Engineer: An exposed tryptophan sits on a strand at the binding site of our target, small ribosomal subunit protein bS16 from the Microgenomates group.

The target sequence is MVKIRLSRGGKRNDPSYRIIAIDSRKKRGGESLAVLGFWHPKSKLIKIDRKKIDEWAEKGAQISPAVIKLIGKK

The starting design, an 85-residue helical minibinder, is HEREIRRIRREIRSIYRDILRLIRRLMKRASKSTRRYLRDARMIARDALMAFEREKDPKEKIELGNQAIIFLSAIRLLLEIMVRQ

Here is the predicted structure of the unmutated complex.
């Protein structure tokens, strides 16, 4: 089962966000974590790890073609 | 700038609405721990929309909005995967 966890860091009026995927199917040693994205709005720094998103989609379900097209746009 | 800003606002709001709909579906069947994750996703999606609305410099607003589209689209995608499970 894939779970999304969002981590809010930074300061109250200067937040940063991480997208974390958790695969809770792993029983030994706890949960598997993958950092899929980071965004710091004030500095306009954003990183999305599309390869890891695709890997997690393959584990859980097929990604909608419309969403894949949107992620690939510039 | 105004035409581009209006397009971006519409797209952010559309993605935000999708995220809320997906969260609402997941909340109906969620455990307590899963509900916390969903509330965080809702909070961050709202923060992104509000940050876009608060930015006054047209060029900065466009850049921030395009980034919000990218980030919220990733959240929507992952929520769609969760719904299928």
């Amino acid at each position: 089962m894939v779970k999304i966890r969002l981590s809010r860091g930074g300061k109250r009026n200067d937040p940063s966000y991480r997208i974390i995927a958790i695969d809770s199917r792993k029983k030994r040693g706890g949960e598997s974590l993958a950092v899929l994205g980071f965004w710091h709005p004030k500095s306009k720094l954003i990183k999305i790890d599309r390869k890891k998103i695709d890997e997690w989609a393959e584990k859980g379900a097929q990604i909608s073609p419309a969403v894949i097209k949107l992620i690939g746009k510039k | 700038h105004e035409r581009e800003i209006r397009r971006i606002r519409r797209e952010i709001r559309s993605i935000y609405r999708d995220i809320l709909r997906l969260i609402r579906r997941l909340m109906k069947r969620a455990s307590k721990s899963t509900r916390r994750y969903l509330r965080d996703a809702r909070m961050i999606a709202r923060d992104a929309l509000m940050a876009f609305e608060r930015e006054k410099d047209p060029k900065e607003k466009i850049e921030l909005g395009n980034q919000a589209i990218i980030f919220l689209s990733a959240i929507r995608l992952l929520l769609e995967i969760m719904v299928r499970q």

What are the outcomes based on?

Analyst: Every structure and effect comes from a computed model of the interface, not from measurement.

Engineer: What consequence does p.Ala48Met, in binder helix 2, have for binding?

Analyst: Predicted binding becomes far stronger. Alanine touches only target Trp39, whereas methionine also reaches Tyr17, probably filling space beside both rings. This mutant becomes the best design so far, the base and comparison for each new mutation until it is replaced.

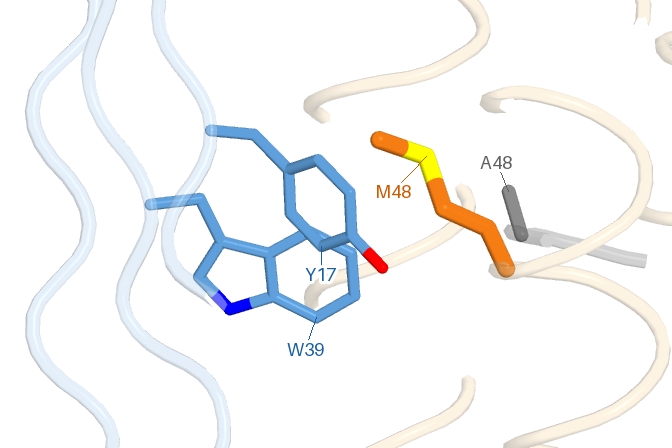
The p.Ala48Met site, with the old side chain gray, the new orange, and target Tyr17 and Trp39 blue. Only one of the repeated predictions is pictured each time, with dashes for its possible hydrogen bonds; the description keeps to bonds found in a majority of the models.

Engineer: What does p.Tyr37Asp, also in helix 2, do to the strength of the complex?

Analyst: It strengthens the modelled complex and is carried forward. Tyrosine lies against target Arg5. Aspartate keeps that contact and adds salt bridges to target Lys3 and Arg5, suggesting that this basic patch prefers a negative partner.

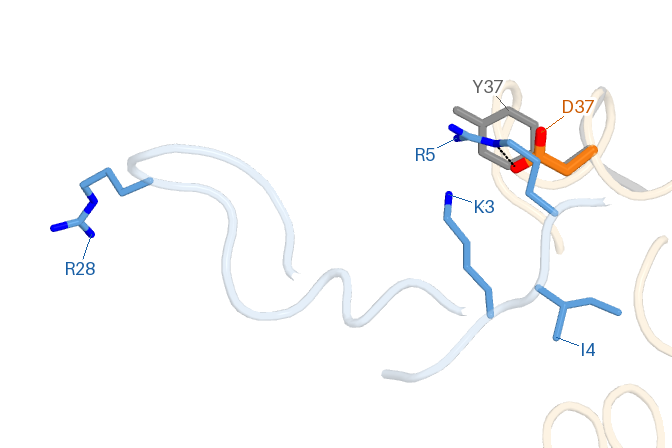
The p.Tyr37Asp site with target Lys3, Ile4, Arg5 and Arg28.

Engineer: Does p.Asp37Trp reduce the binder's hold?

Analyst: Yes, the predicted hold is greatly reduced, so aspartate stays. Tryptophan hydrogen-bonds to the target's Ile4 backbone and touches its Leu6, but this apparently cannot replace the lost salt bridges.

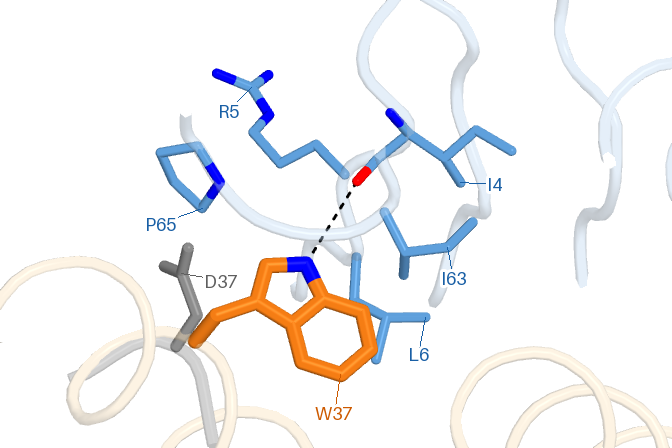
The p.Asp37Trp site, old binder overlaid on the new pose, with target Ile4, Arg5 and Leu6.

Engineer: Say whether p.Ala74Ser, in helix 3, hurts or helps.

Analyst: Neither, in the prediction, and alanine stays. It rests against target Ile48, while serine only grazes target Ile19 and Ile48. This small contact seems to contribute little.

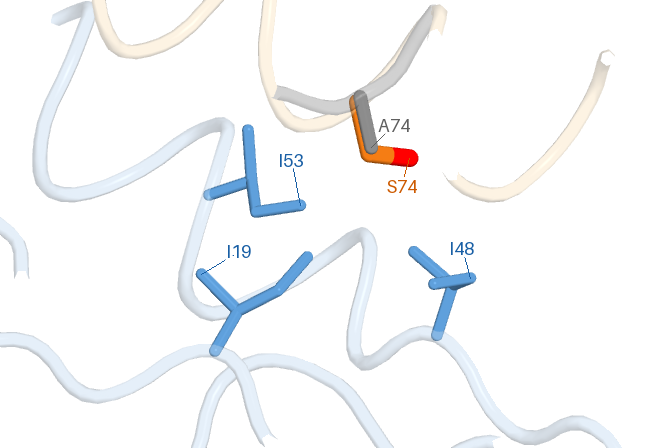
The p.Ala74Ser site with target Ile19, Ile48 and Ile53.

Engineer: Is p.Glu80Lys, further along that helix, tolerated without loss of affinity?

Analyst: Yes, predicted affinity is about unchanged, though the mutation is not kept. Glutamate only brushes target Leu70 and lysine finds no steady partner, which may explain why reversing the charge matters little.

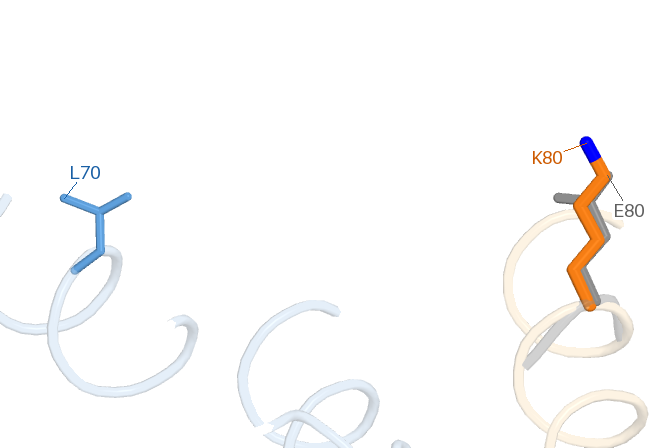
The p.Glu80Lys site with target Leu70.

Engineer: Does the binder bind better with p.Ile75Val, in helix 3?

Analyst: Yes, it is predicted to, and this becomes the best design so far. Both side chains contact target Leu6 and Ile19. Elsewhere, binder Asp47 gains a salt bridge to target Arg8, while binder Phe71 loses some contacts. The smaller valine may let the helices settle differently, but its own contacts don't explain the gain.

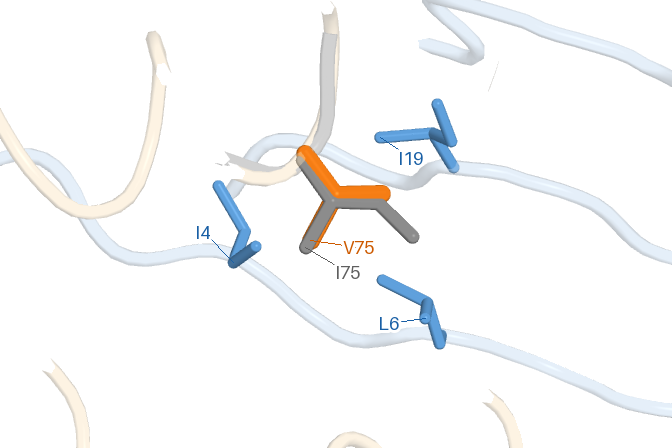
The p.Ile75Val site with target Ile4, Leu6 and Ile19.

Engineer: How does p.Ile44Leu, in helix 2, affect binding?

Analyst: Computed binding becomes far weaker, so isoleucine stays. Both residues touch target Leu6 and Tyr17, but leucine trades target Arg8 for Trp39, and binder Asp47 loses its salt bridge to Arg8. Isoleucine's branch near the backbone may fit this surface in a way its isomer cannot.

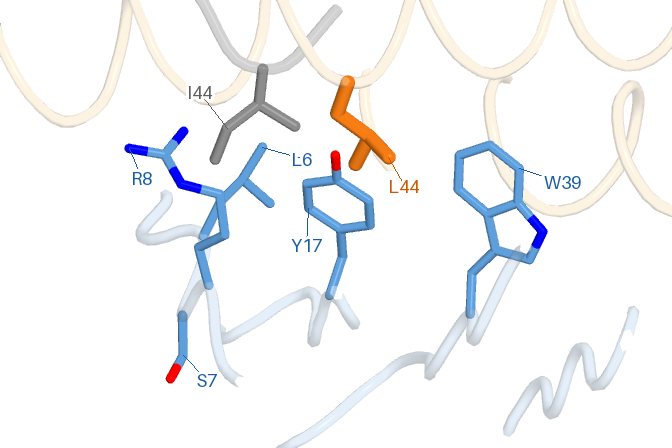
The p.Ile44Leu site with target Leu6, Arg8, Tyr17 and Trp39.

Engineer: What does p.Leu64His, early in helix 3, do to the complex's strength?

Analyst: Nothing notable is predicted, and leucine stays. Histidine preserves the contact with target Trp39 and adds target Pro41, so either side chain seems adequate beside the tryptophan.

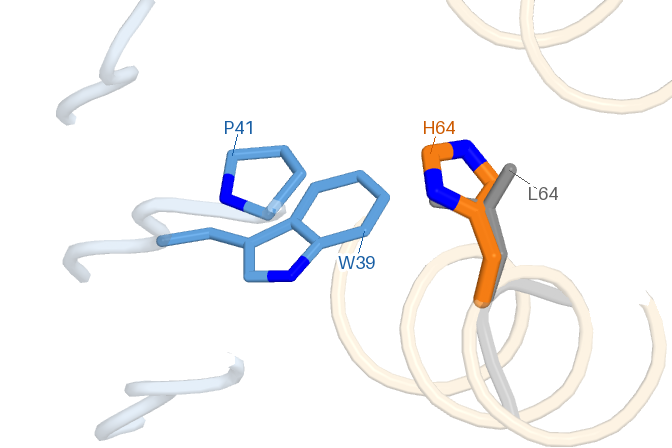
The p.Leu64His site with target Trp39 and Pro41.

Engineer: Does p.Gln67Val, a turn along, loosen the hold?

Analyst: Yes, the modelled hold is reduced, so glutamine stays. It hydrogen-bonds to the target's Trp39 and Lys44 backbone while lying against both residues and Ile46. Valine still touches Trp39 and Ile46, but its side chain cannot make those bonds, the likely cause of the loss.

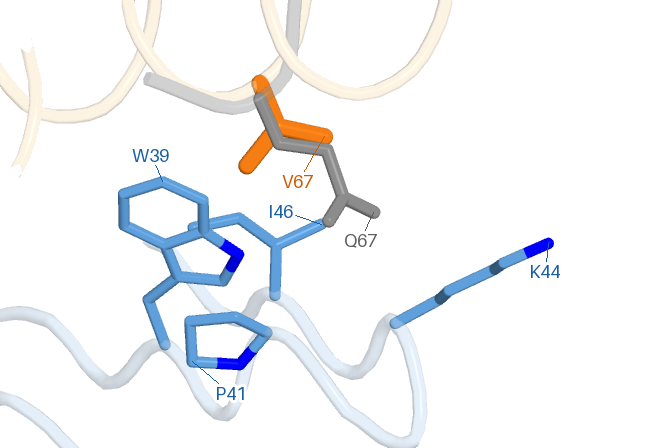
The p.Gln67Val site with target Trp39, Pro41, Lys44 and Ile46.

Engineer: Does p.Gln85His, at the binder's C-terminus, hurt or help?

Analyst: It hurts predicted binding and is dropped. Glutamine lies against target Met1 and Val2 and hydrogen-bonds to the Val2 backbone. Histidine bonds to the backbone of target Gly60 instead, apparently a poorer anchor.

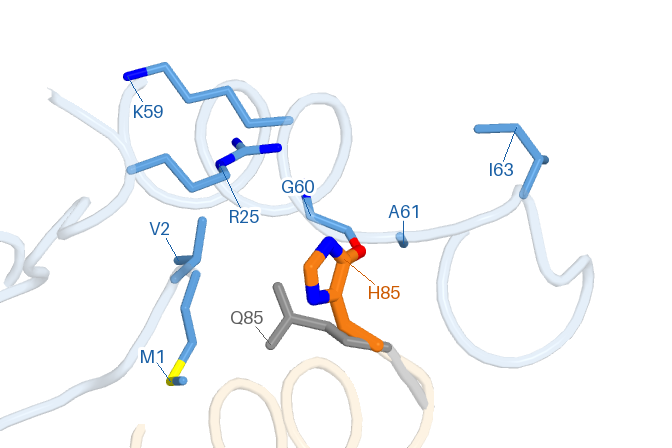
The p.Gln85His site with target Met1, Val2 and Gly60.

Engineer: Is p.Glu80Arg, in helix 3, tolerated?

Analyst: Yes, with computed affinity about the same, and glutamate stays. The contact with target Leu70 disappears, and arginine, like lysine, makes no lasting contact of its own. This position looks peripheral.

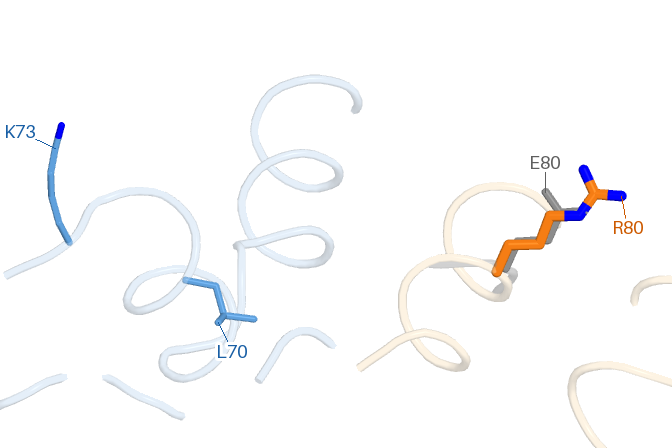
The p.Glu80Arg site with target Leu70 and Lys73.

Engineer: Is binding better with p.Leu77Tyr, a turn earlier?

Analyst: No, it is predicted to be about the same, so leucine stays. Leucine touches target Leu70, while tyrosine reaches target Ile53 and Ala57, plausibly an even exchange of hydrophobic contacts.

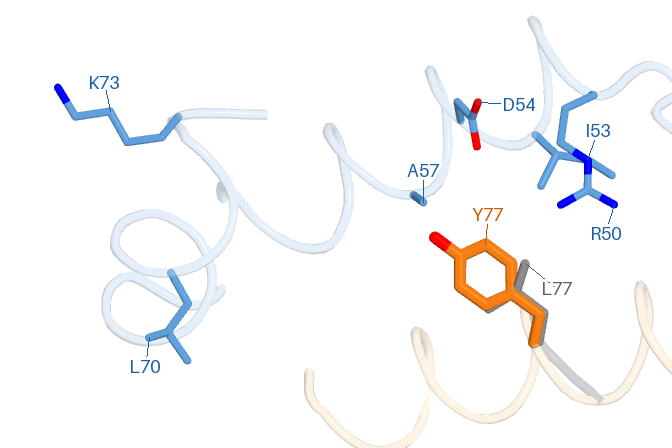
The p.Leu77Tyr site with target Ile53, Ala57 and Leu70.

Engineer: What consequence does p.Ile81Glu, late in helix 3, have?

Analyst: Binding is expected to weaken, so isoleucine stays. It meets target Ala57, Val67 and Leu70, of which glutamate keeps only Ala57. A charged group probably suits this nonpolar patch poorly.

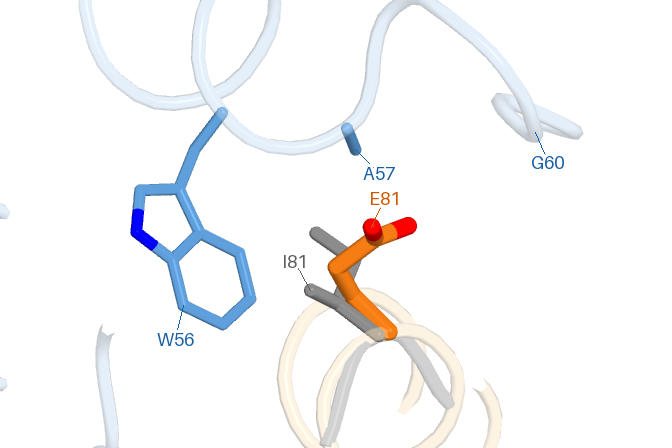
The p.Ile81Glu site, old binder overlaid on the new pose, with target Trp56, Ala57 and Gly60.

Engineer: What does p.Leu78Tyr, in the same helix, do to the complex?

Analyst: It greatly weakens the predicted complex and is dropped. Leucine nestles against target Ile4 and Leu36. Tyrosine adds target Ile19 and Ile53, but the binder shifts, and its Ile81 loses target Ala57 and Val67. The ring is probably too bulky here, despite its extra contacts.

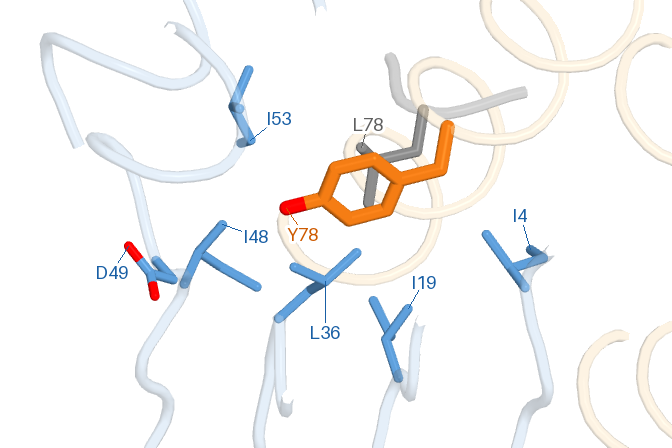
The p.Leu78Tyr site with target Ile4, Ile19, Leu36 and Ile53.

Engineer: Does p.Arg84Val, at the tip of helix 3, reduce the hold?

Analyst: No, the predicted hold is essentially unaffected, and arginine stays. Valine keeps target Ala66 and exchanges target Leu70 for Val67. The hydrogen bond to target Ser64 comes from the binder's backbone and survives, so the side chain seems secondary.

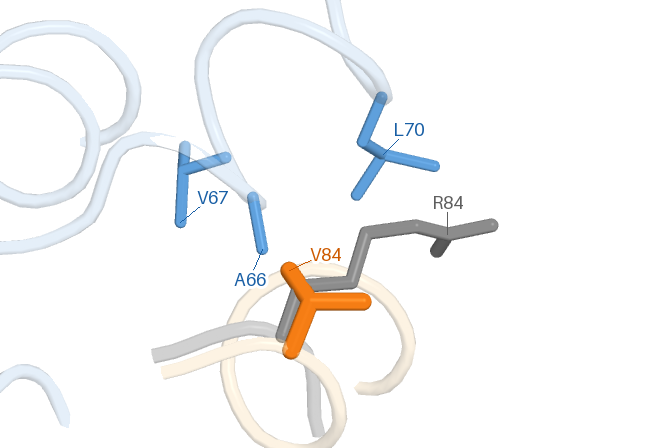
The p.Arg84Val site with target Ala66, Val67 and Leu70.

Engineer: Does p.Phe71Met, midway along helix 3, improve binding?

Analyst: No, modelled binding is about the same, and phenylalanine stays. Both contact target Ile19 and Trp39, while methionine gives up target Tyr17 for Phe38 and Ile46. A flexible hydrophobic chain can apparently stand in for the ring.

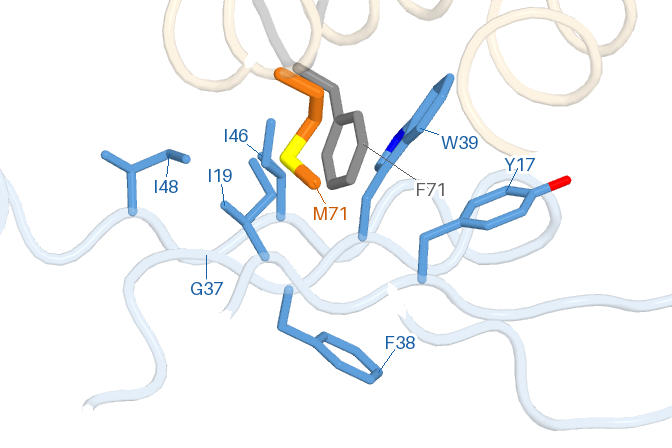
The p.Phe71Met site with target Tyr17, Ile19, Phe38, Trp39 and Ile46.

Engineer: Which design ranks best overall?

Analyst: The mutant p.Tyr37Asp + p.Ala48Met + p.Ile75Val, predicted to bind far better than the start, with a confidently modelled interface.

Its sequence is HEREIRRIRREIRSIYRDILRLIRRLMKRASKSTRRDLRDARMIARDMLMAFEREKDPKEKIELGNQAIIFLSAVRLLLEIMVRQ

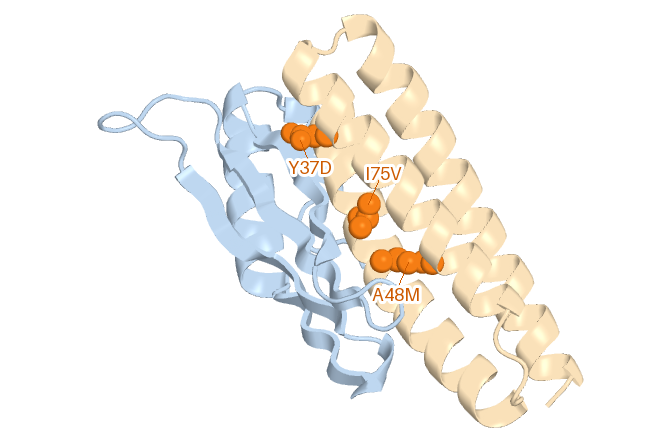
The whole final complex, target pale blue and binder pale orange, with side chains that differ from the start as orange spheres.

Engineer: What does this target want from a binder?

Analyst: The predictions favor closely fitted hydrophobic side chains over the target's strands: binder Met48 against Tyr17 and Trp39, binder Ile44 and Val75 against Leu6, and binder Leu78 against Ile4 and Leu36. Binder Ile81 extends that face onto the target's helices.

They also favor polar anchors: binder Asp37 paired with target Arg5, binder Gln67 bonded to target Trp39 and Lys44, and binder Gln85 bonded to target Val2. Binder positions 64, 71, 74, 77, 80 and 84 tolerate the substitutions tried.

In the binder, the predictions argue against aromatic residues at 37, tyrosine at 78, leucine at 44, negative charge at 81, and giving up the glutamine hydrogen bonds at 67 and 85.